The target is R-phycoerythrin subunit beta (CpeB) from Prochlorococcus marinus subsp. pastoris: MTVSKSNQILSNDRDLENISNKNIEDIKEFINTANSRLDAIDSITNNSHAIAADAVTAMICENQDSVNTKISLDTTNKMSVCLRDGEIILRIVSYLLISDDESVLSKNCLKDLKNTYLALGVPLKNAIRVFELMRDATISDLKSTVNSMKGEKEFLSDLISNTEFQFERIINLLR

The starting binder is a nanobody, numbered sequentially along its chain: QLQLVESGGGLVQPGGSLRLSCEASGSTFSSYTMAWYRQAPGKQRELVAWIVWEGLTYYADSVKGRFTISRDNAKNTVYLQMNSLRPEDTAIYYCAAYTKEKWEVFEHWGKGTPVTVSS

This is the structural model for those sequences.
């Protein structure tokens, strides 16, 4: 830096003050964004029962012939699996949105999910549709939660894209 | 016991509009997904639209852009706004609710409200 001593002092003071203020504002913005992002992701877990129930009931609504009457005990057991797995899947998605640690997908019960559903008599097309509906309902929940927040909301688009990505990876386990 | 009462059907000219209402009676409105179905004479019942508790919606391709499903949870009511009506929209329209109790899903149906679209 080729400045005179007085210019160097003024430059350093202005540069340090400018850098310090900008760095502080960047850190504040990062923390506020991180807190808001975590709150939105936490909403997925807190609402996981409702999201899973919405997805399962919407899938049943689309398959009118399978639900003209009260669902039998055997079908109730299939629906219980989809509801319970749905809540687990939503917690895993929440974890992936925070950490992006995909190892949770690779050597666990999720790797055998397709074979488990086949053994239980769960139609794979219906399960895939439930997971697609959970994805859509999760995105709706994120939008609703973030829109109720104060402050900057630029992270919403990235959060939606990541949610779509994580659900696509999980849905591919059934394909 | 959840009971569903549709209203708002009638005779309308092509291009006209109708708003169907479905009020759930009882002390609680615990439905997760509400839907409208329709059945024209001699045809199978078909899904028109659904709305889940949290607000996600779906529309059949034949009505997309013309029909709007909505709900008012304070009034325990779901609506179907039908615009740009065509003669092929003529049918009995049924309100349905899909509720969950423990691990069972139950469907509930209204009696239907007739809609006729003709000159």
């Amino acid at each position: 830096m080729t400045v005179s001593k007085s210019n160097q002092i003024l430059s350093n003071d202005r540069d340090l003050e400018n850098i310090s203020n900008k760095n502080i504002e960047d850190i504040k913005e990062f923390i506020n964004t991180a807190n808001s992002r975590l709150d939105a992701i936490d909403s997925i877990t807190n609402n996981s029962h409702a999201i899973a129930a919405d997805a399962v009931t919407a899938m049943i609504c689309e398959n009118q012939d399978s639900v003209n009457t009260k669902i039998s005990l055997d079908t109730t057991n299939k629906m219980s699996v989809c509801l319970r797995d749905g809540e687990i899947i939503l917690r895993i998605v929440s974890y992936l949105l925070i950490s992006d640690d995909e190892s949770v997908l690779s050597k666990n019960c999720l790797k055998d999910l397709k074979n488990t559903y086949l053994a239980l008599g769960v139609p794979l097309k219906n399960a895939i549709r439930v997971f697609e509906l959970m994805r859509d309902a999760t995105i709706s929940d994120l939008k609703s939660t973030v829109n109720s927040m104060k402050g900057e909301k630029e992270f919403l688009s990235d959060l939606i894209s990541n949610t779509e990505f994580q659900f696509e990876r999980i849905i591919n386990l059934l394909r | 016991q959840l009971q569903l009462v549709e209203s708002g059907g009638g005779l309308v000219q092509p291009g006209g509009s109708l708003r169907l209402s479905c009020e759930a009676s009882g002390s609680t409105f615990s439905s997760y997904t509400m839907a409208w179905y329709r059945q024209a004479p001699g045809k199978q019942r078909e899904l028109v639209a659904w709305i889940v508790w949290e607000g996600l919606t779906y529309y059949a391709d034949s009505v997309k852009g013309r029909f709007t499903i909505s709900r008012d949870n304070a009034k325990n009511t779901v609506y179907l706004q039908m615009n740009s009506l065509r003669p092929e929209d003529t049918a009995i329209y049924y309100c349905a609710a899909y509720t969950k109790e423990k691990w069972e899903v139950f469907e509930h149906w209204g009696k239907g409200t007739p809609v006729t679209v003709s000159s």

All structures and outcomes here are computed predictions, not measurements.

## Variant 1

Problem: Only variants predicted to bind better are kept. Does T33R/W103H qualify?

Solution: It doesn't; predicted binding falls sharply. In the starting binder, Thr33 in CDR1 hydrogen-bonds to target Thr57, and Trp103 in CDR3 rests against target Leu83 and Arg84. The variant cannot be placed reliably, so its contacts offer no explanation.

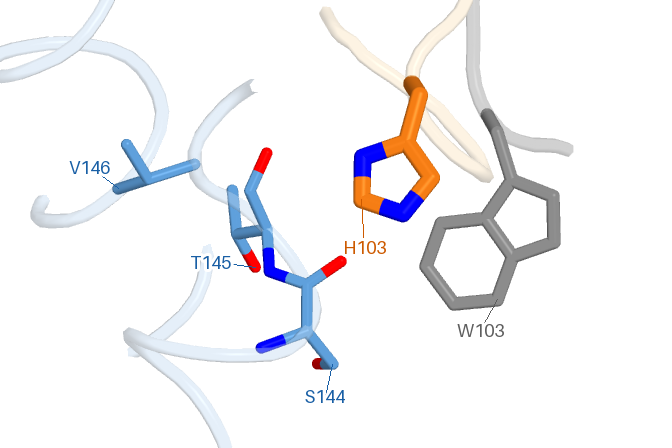
W103H with the earlier binder superimposed, showing the old side chain in gray, the new in orange, and target Ser144, Thr145 and Val146 in blue. Each close-up shows one of several predicted models, with close polar atoms joined by dashes; a bond that most other predictions lack is treated as absent in the text.

## Variant 2

Problem: Is predicted binding better after T33D, or not?

Solution: It is far worse. The binder sits differently, with Asp33 forming a salt bridge to target Arg169 but lying near the like-charged target Glu102. A small neutral residue probably suits the original site beside target Thr57 better.

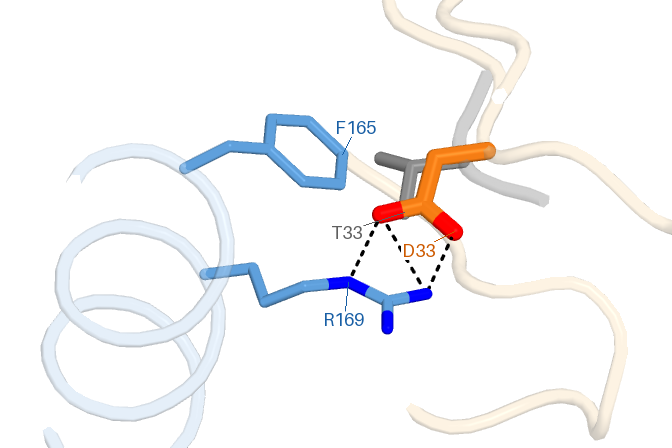
T33D with the earlier binder superimposed, beside target Phe165 and Arg169.

## Variant 3

Problem: Characterise the effect of V105M/E107W on binding.

Solution: Very unfavourable: modelled binding suffers greatly. In CDR3, Met105 trades target Ile60 for Ala53 and Thr76. Binder Trp107 reaches target Gln64, Thr69 and Ile71, where glutamate only grazed Gln64. These contacts do not explain the loss.

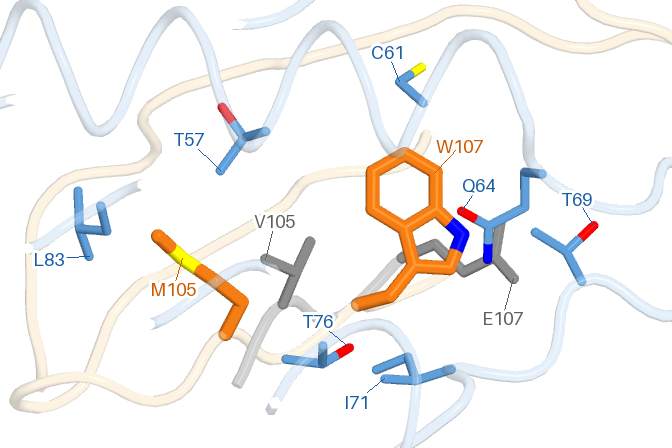
V105M/E107W with target Thr57, Gln64, Thr69, Ile71 and Thr76.

## Variant 4

Problem: Does W53T/W103Y weaken the interaction?

Solution: No, it is predicted to tighten slightly, and both mutations are kept. In CDR2, Thr53 preserves tryptophan's contact with target Asp54 and adds backbone and side-chain hydrogen bonds, a natural pairing for a carboxylate. Binder Tyr103 still lies against target Leu83 and Arg84. Neither mutation can be credited alone.

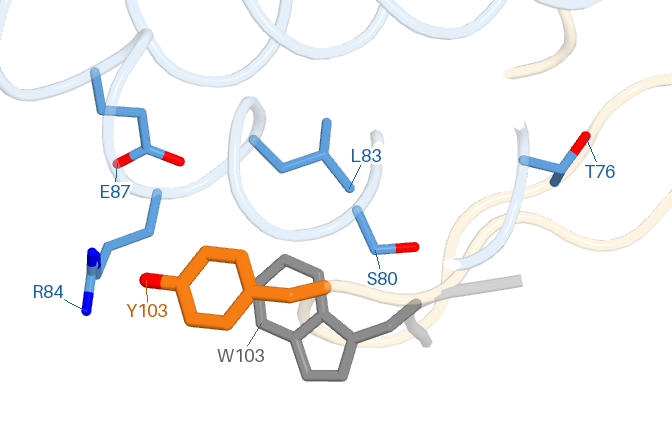
W103Y with target Leu83, Arg84 and Glu87.

## Variant 5

Problem: Assume T53K/K102W is introduced. Is binding predicted to drop?

Solution: Yes, it is predicted to drop. Binder Lys53 gives up the hydrogen bonds to target Asp54 for a salt bridge to Asp141. In CDR3, Trp102 meets target His49, whereas lysine only brushed Leu83. The binder also loses its bonds from Thr33 to target Thr57 and from Glu54 to target Asp54, and these losses may outweigh the gains.

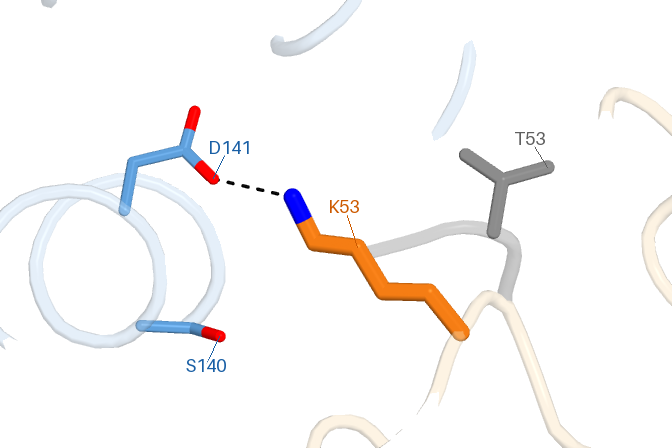
T53K with the earlier binder superimposed, beside target Ser140 and Asp141.

## Variant 6

Problem: Where does W50R/T53W stand relative to the best design so far?

Solution: Far behind in predicted binding, with no reliable placement on the target. Trp50 in CDR2 had covered target Ala58, Cys61 and Leu133 and hydrogen-bonded to Glu62. Arginine may suit that largely nonpolar patch poorly, but the variant also removes binder Thr53, a partner of target Asp54.

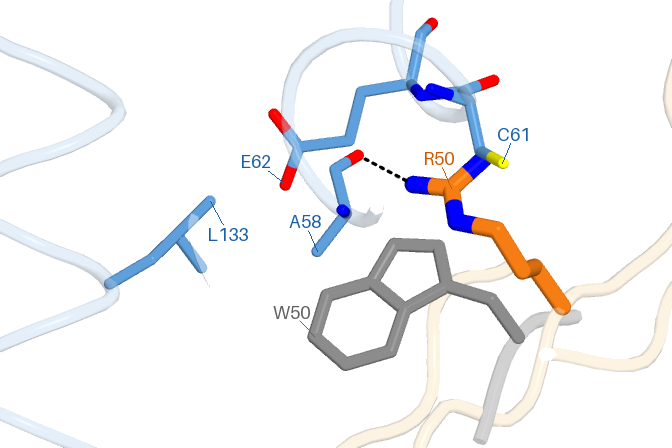
W50R with target Ala58, Cys61, Glu62 and Leu133.

## Variant 7

Problem: Does K102D/Y103E qualify as an improvement?

Solution: It doesn't; predicted binding is flat, and the mutations are not kept. Binder Asp102 has no lasting partner, and Glu103 touches target Ser80 instead of Leu83 and Arg84. The ring at 103 seems dispensable here, though new backbone bonds from binder Arg45 to the target may compensate.

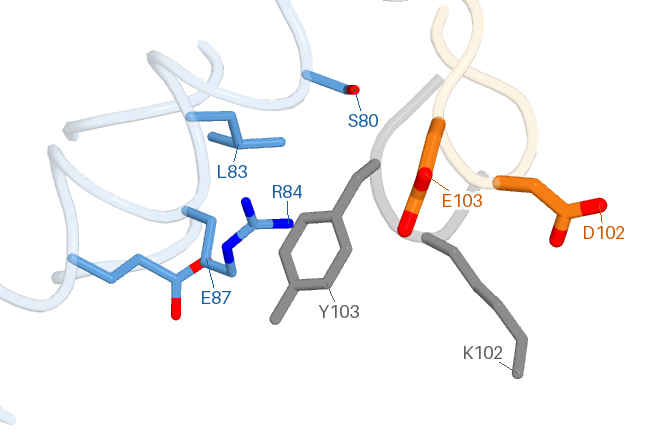
K102D/Y103E with target Ser80, Leu83, Arg84 and Glu87.

## Variant 8

Problem: Is predicted binding better after K100W/K102G, or not?

Solution: Better, yes, and both mutations carry forward. In CDR3, Lys100 touched only target Ala53. Trp100 also spreads across target Val56, Thr76, Met79, Ser80 and Leu83 and hydrogen-bonds to Thr57, while binder Gly102 merely skims Leu83. A broad ring plausibly suits this largely hydrophobic surface, although neither mutation is tested alone.

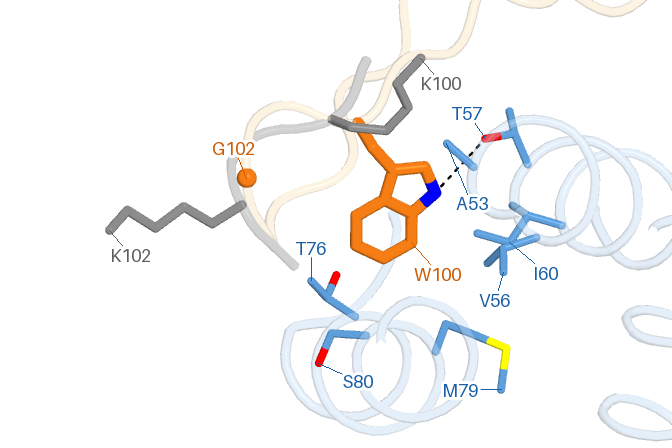
K100W/K102G with target Ala53, Val56, Thr57, Met79 and Ser80.

## Variant 9

Problem: Characterise the effect of E54N on binding.

Solution: Neutral: computed binding is about the same, so Glu54 stays in CDR2. Asn54 retains the backbone hydrogen bond to target Asp54 and adds a bond to the backbone of target Ala137, without evident benefit.

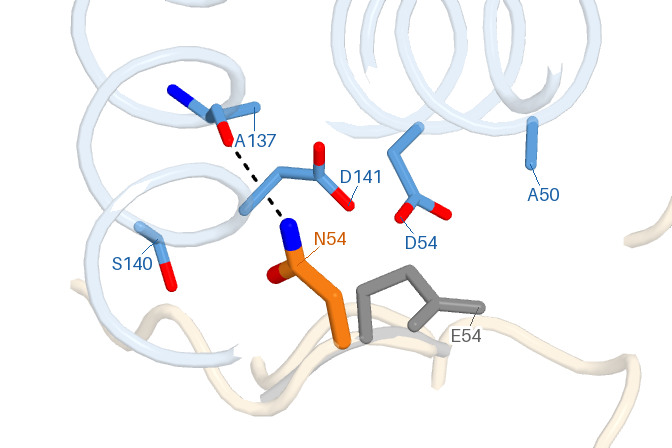
E54N with target Asp54, Ala137, Ser140 and Asp141.

## Variant 10

Problem: Does E54A weaken the interaction?

Solution: No, the predicted interaction is essentially unaffected, and the mutation is set aside. The backbone of binder Ala54 bonds to target Asp54 and now Ser140. The glutamate side chain apparently contributes little.

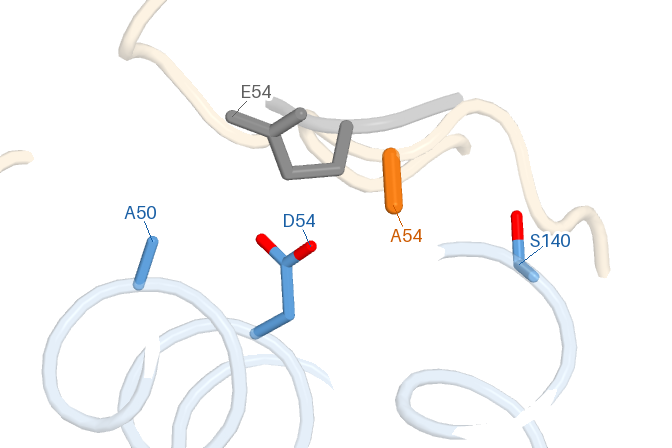
E54A with target Ala50, Asp54 and Ser140.

## Variant 11

Problem: Assume L56A is introduced. Is binding predicted to drop?

Solution: No, it is predicted to stay level, and Leu56 remains in CDR2. Alanine loses leucine's contacts with target Asp136 and Ala137, which suggests they matter little.

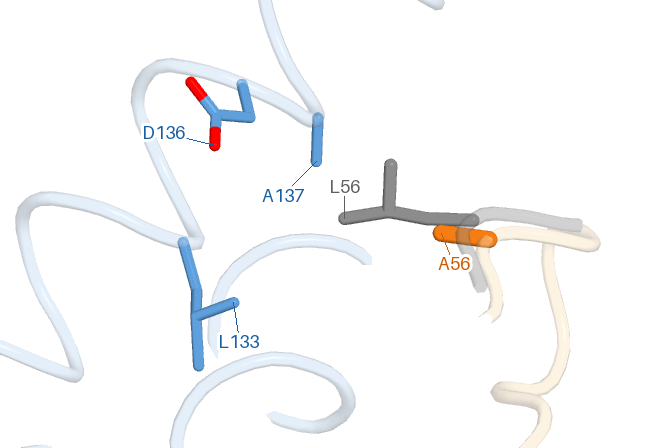
L56A with target Leu133, Asp136 and Ala137.

## Variant 12

Problem: Where does E54G stand relative to the best design so far?

Solution: Ahead in predicted binding, so it is adopted. Binder Gly54 keeps the backbone bond to target Asp54, and framework Trp109 gains contact with target Val67. Removing the charge seems insufficient, since asparagine and alanine do that too. Glycine's backbone freedom may let the loop settle better.

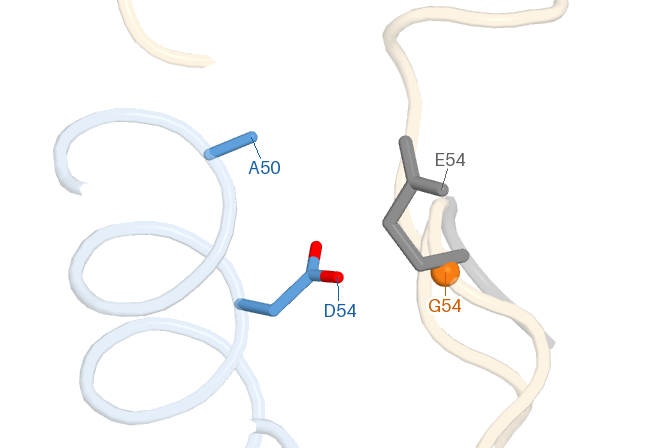
E54G with target Ala50 and Asp54.

## Variant 13

Problem: Does Y58N/V105L qualify as an improvement?

Solution: It qualifies; predicted binding rises slightly, and both mutations are kept. In CDR2, Asn58 hydrogen-bonds to target Glu62, which tyrosine scarcely reached. Binder Leu105 only brushes target Ile60, Ile71 and Thr76, whereas valine sat against Ile71. The new bond may offset looser packing, but the two effects are not separated.

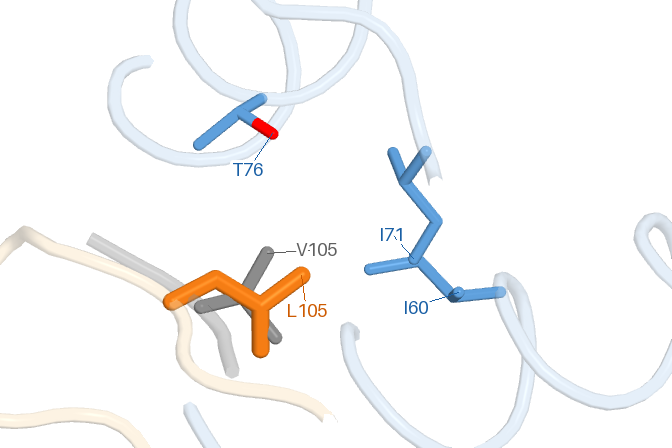
V105L with target Ile60, Ile71 and Thr76.

## Variant 14

Problem: Is predicted binding better after W50L, or not?

Solution: Not better; it is about unchanged, and binder Trp50 stays. Leucine keeps target Ala58 but loses Cys61, Glu62 and Leu133. New hydrogen bonds from framework Gln44 and Arg45 to target Ser66 and Asn68 may make up the difference.

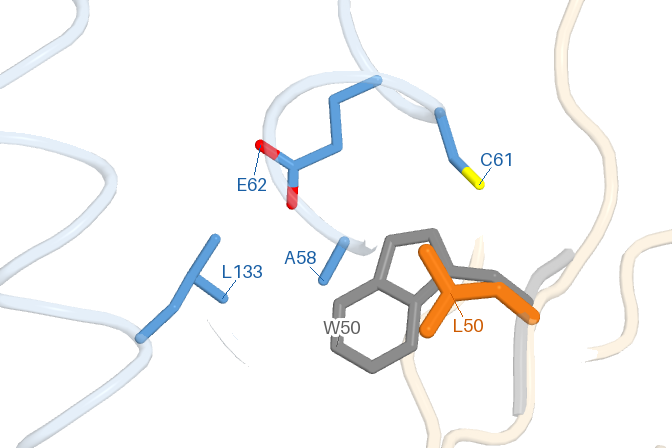
W50L with target Ala58, Cys61, Glu62 and Leu133.

## Variant 15

Problem: Characterise the effect of T33S/L56W on binding.

Solution: Unfavourable: predicted binding suffers, and the pair is dropped. Binder Ser33 still touches target Thr57 and adds a hydrogen bond to Asp54. Binder Trp56 keeps target Asp136 and trades Ala137 for Leu133, while binder Tyr98 loses target Ile71. The contacts reveal no clear cause.

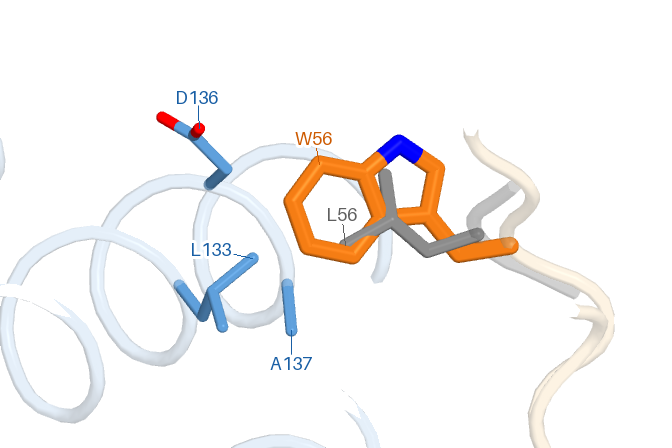
L56W with target Leu133, Asp136 and Ala137.

## What this target wants

The best design overall carries W53T/E54G/Y58N/K100W/K102G/W103Y/V105L and is predicted to bind far better than the start: QLQLVESGGGLVQPGGSLRLSCEASGSTFSSYTMAWYRQAPGKQRELVAWIVTGGLTNYADSVKGRFTISRDNAKNTVYLQMNSLRPEDTAIYYCAAYTWEGYELFEHWGKGTPVTVSS

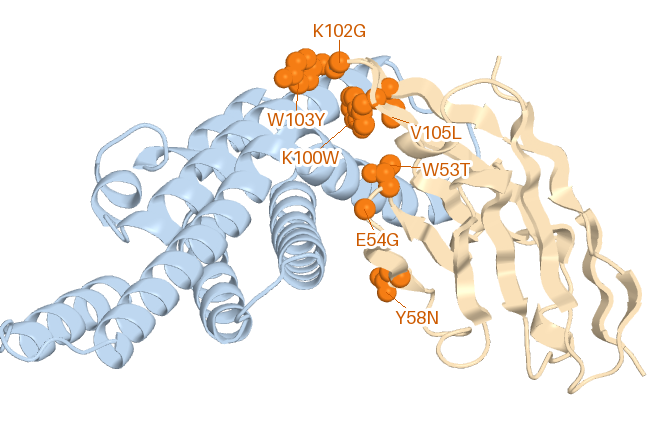
The final complex, with the target pale blue, the binder pale orange and side chains that differ from the start as orange spheres.

The predictions favour aromatic CDR3 residues along the target's helices. Binder Trp100 covers target Ala53, Val56, Met79 and Leu83, flanked by binder Tyr98 on target Thr57 and Cys61 and the more replaceable Tyr103 on target Leu83, Arg84 and Glu87. Framework Tyr37, Leu47 and Trp109, never varied, meet the target around Cys61 to Gln64.

In CDR2, they favour a small hydrogen-bonding residue at 53 and glycine at 54 beside target Asp54, a polar partner at 58 for target Glu62, and a hydrophobic residue at 50, where tryptophan and leucine both serve. Position 56 accepts leucine or alanine, and threonine remains the preferred choice at 33 in CDR1.

The predictions argue against charge at binder position 33. On the less certain evidence of paired mutations, they also discourage positive charge at 50 or 53, tryptophan at 56, and methionine at 105 together with tryptophan at 107. Extra contacts alone do not ensure better predicted binding.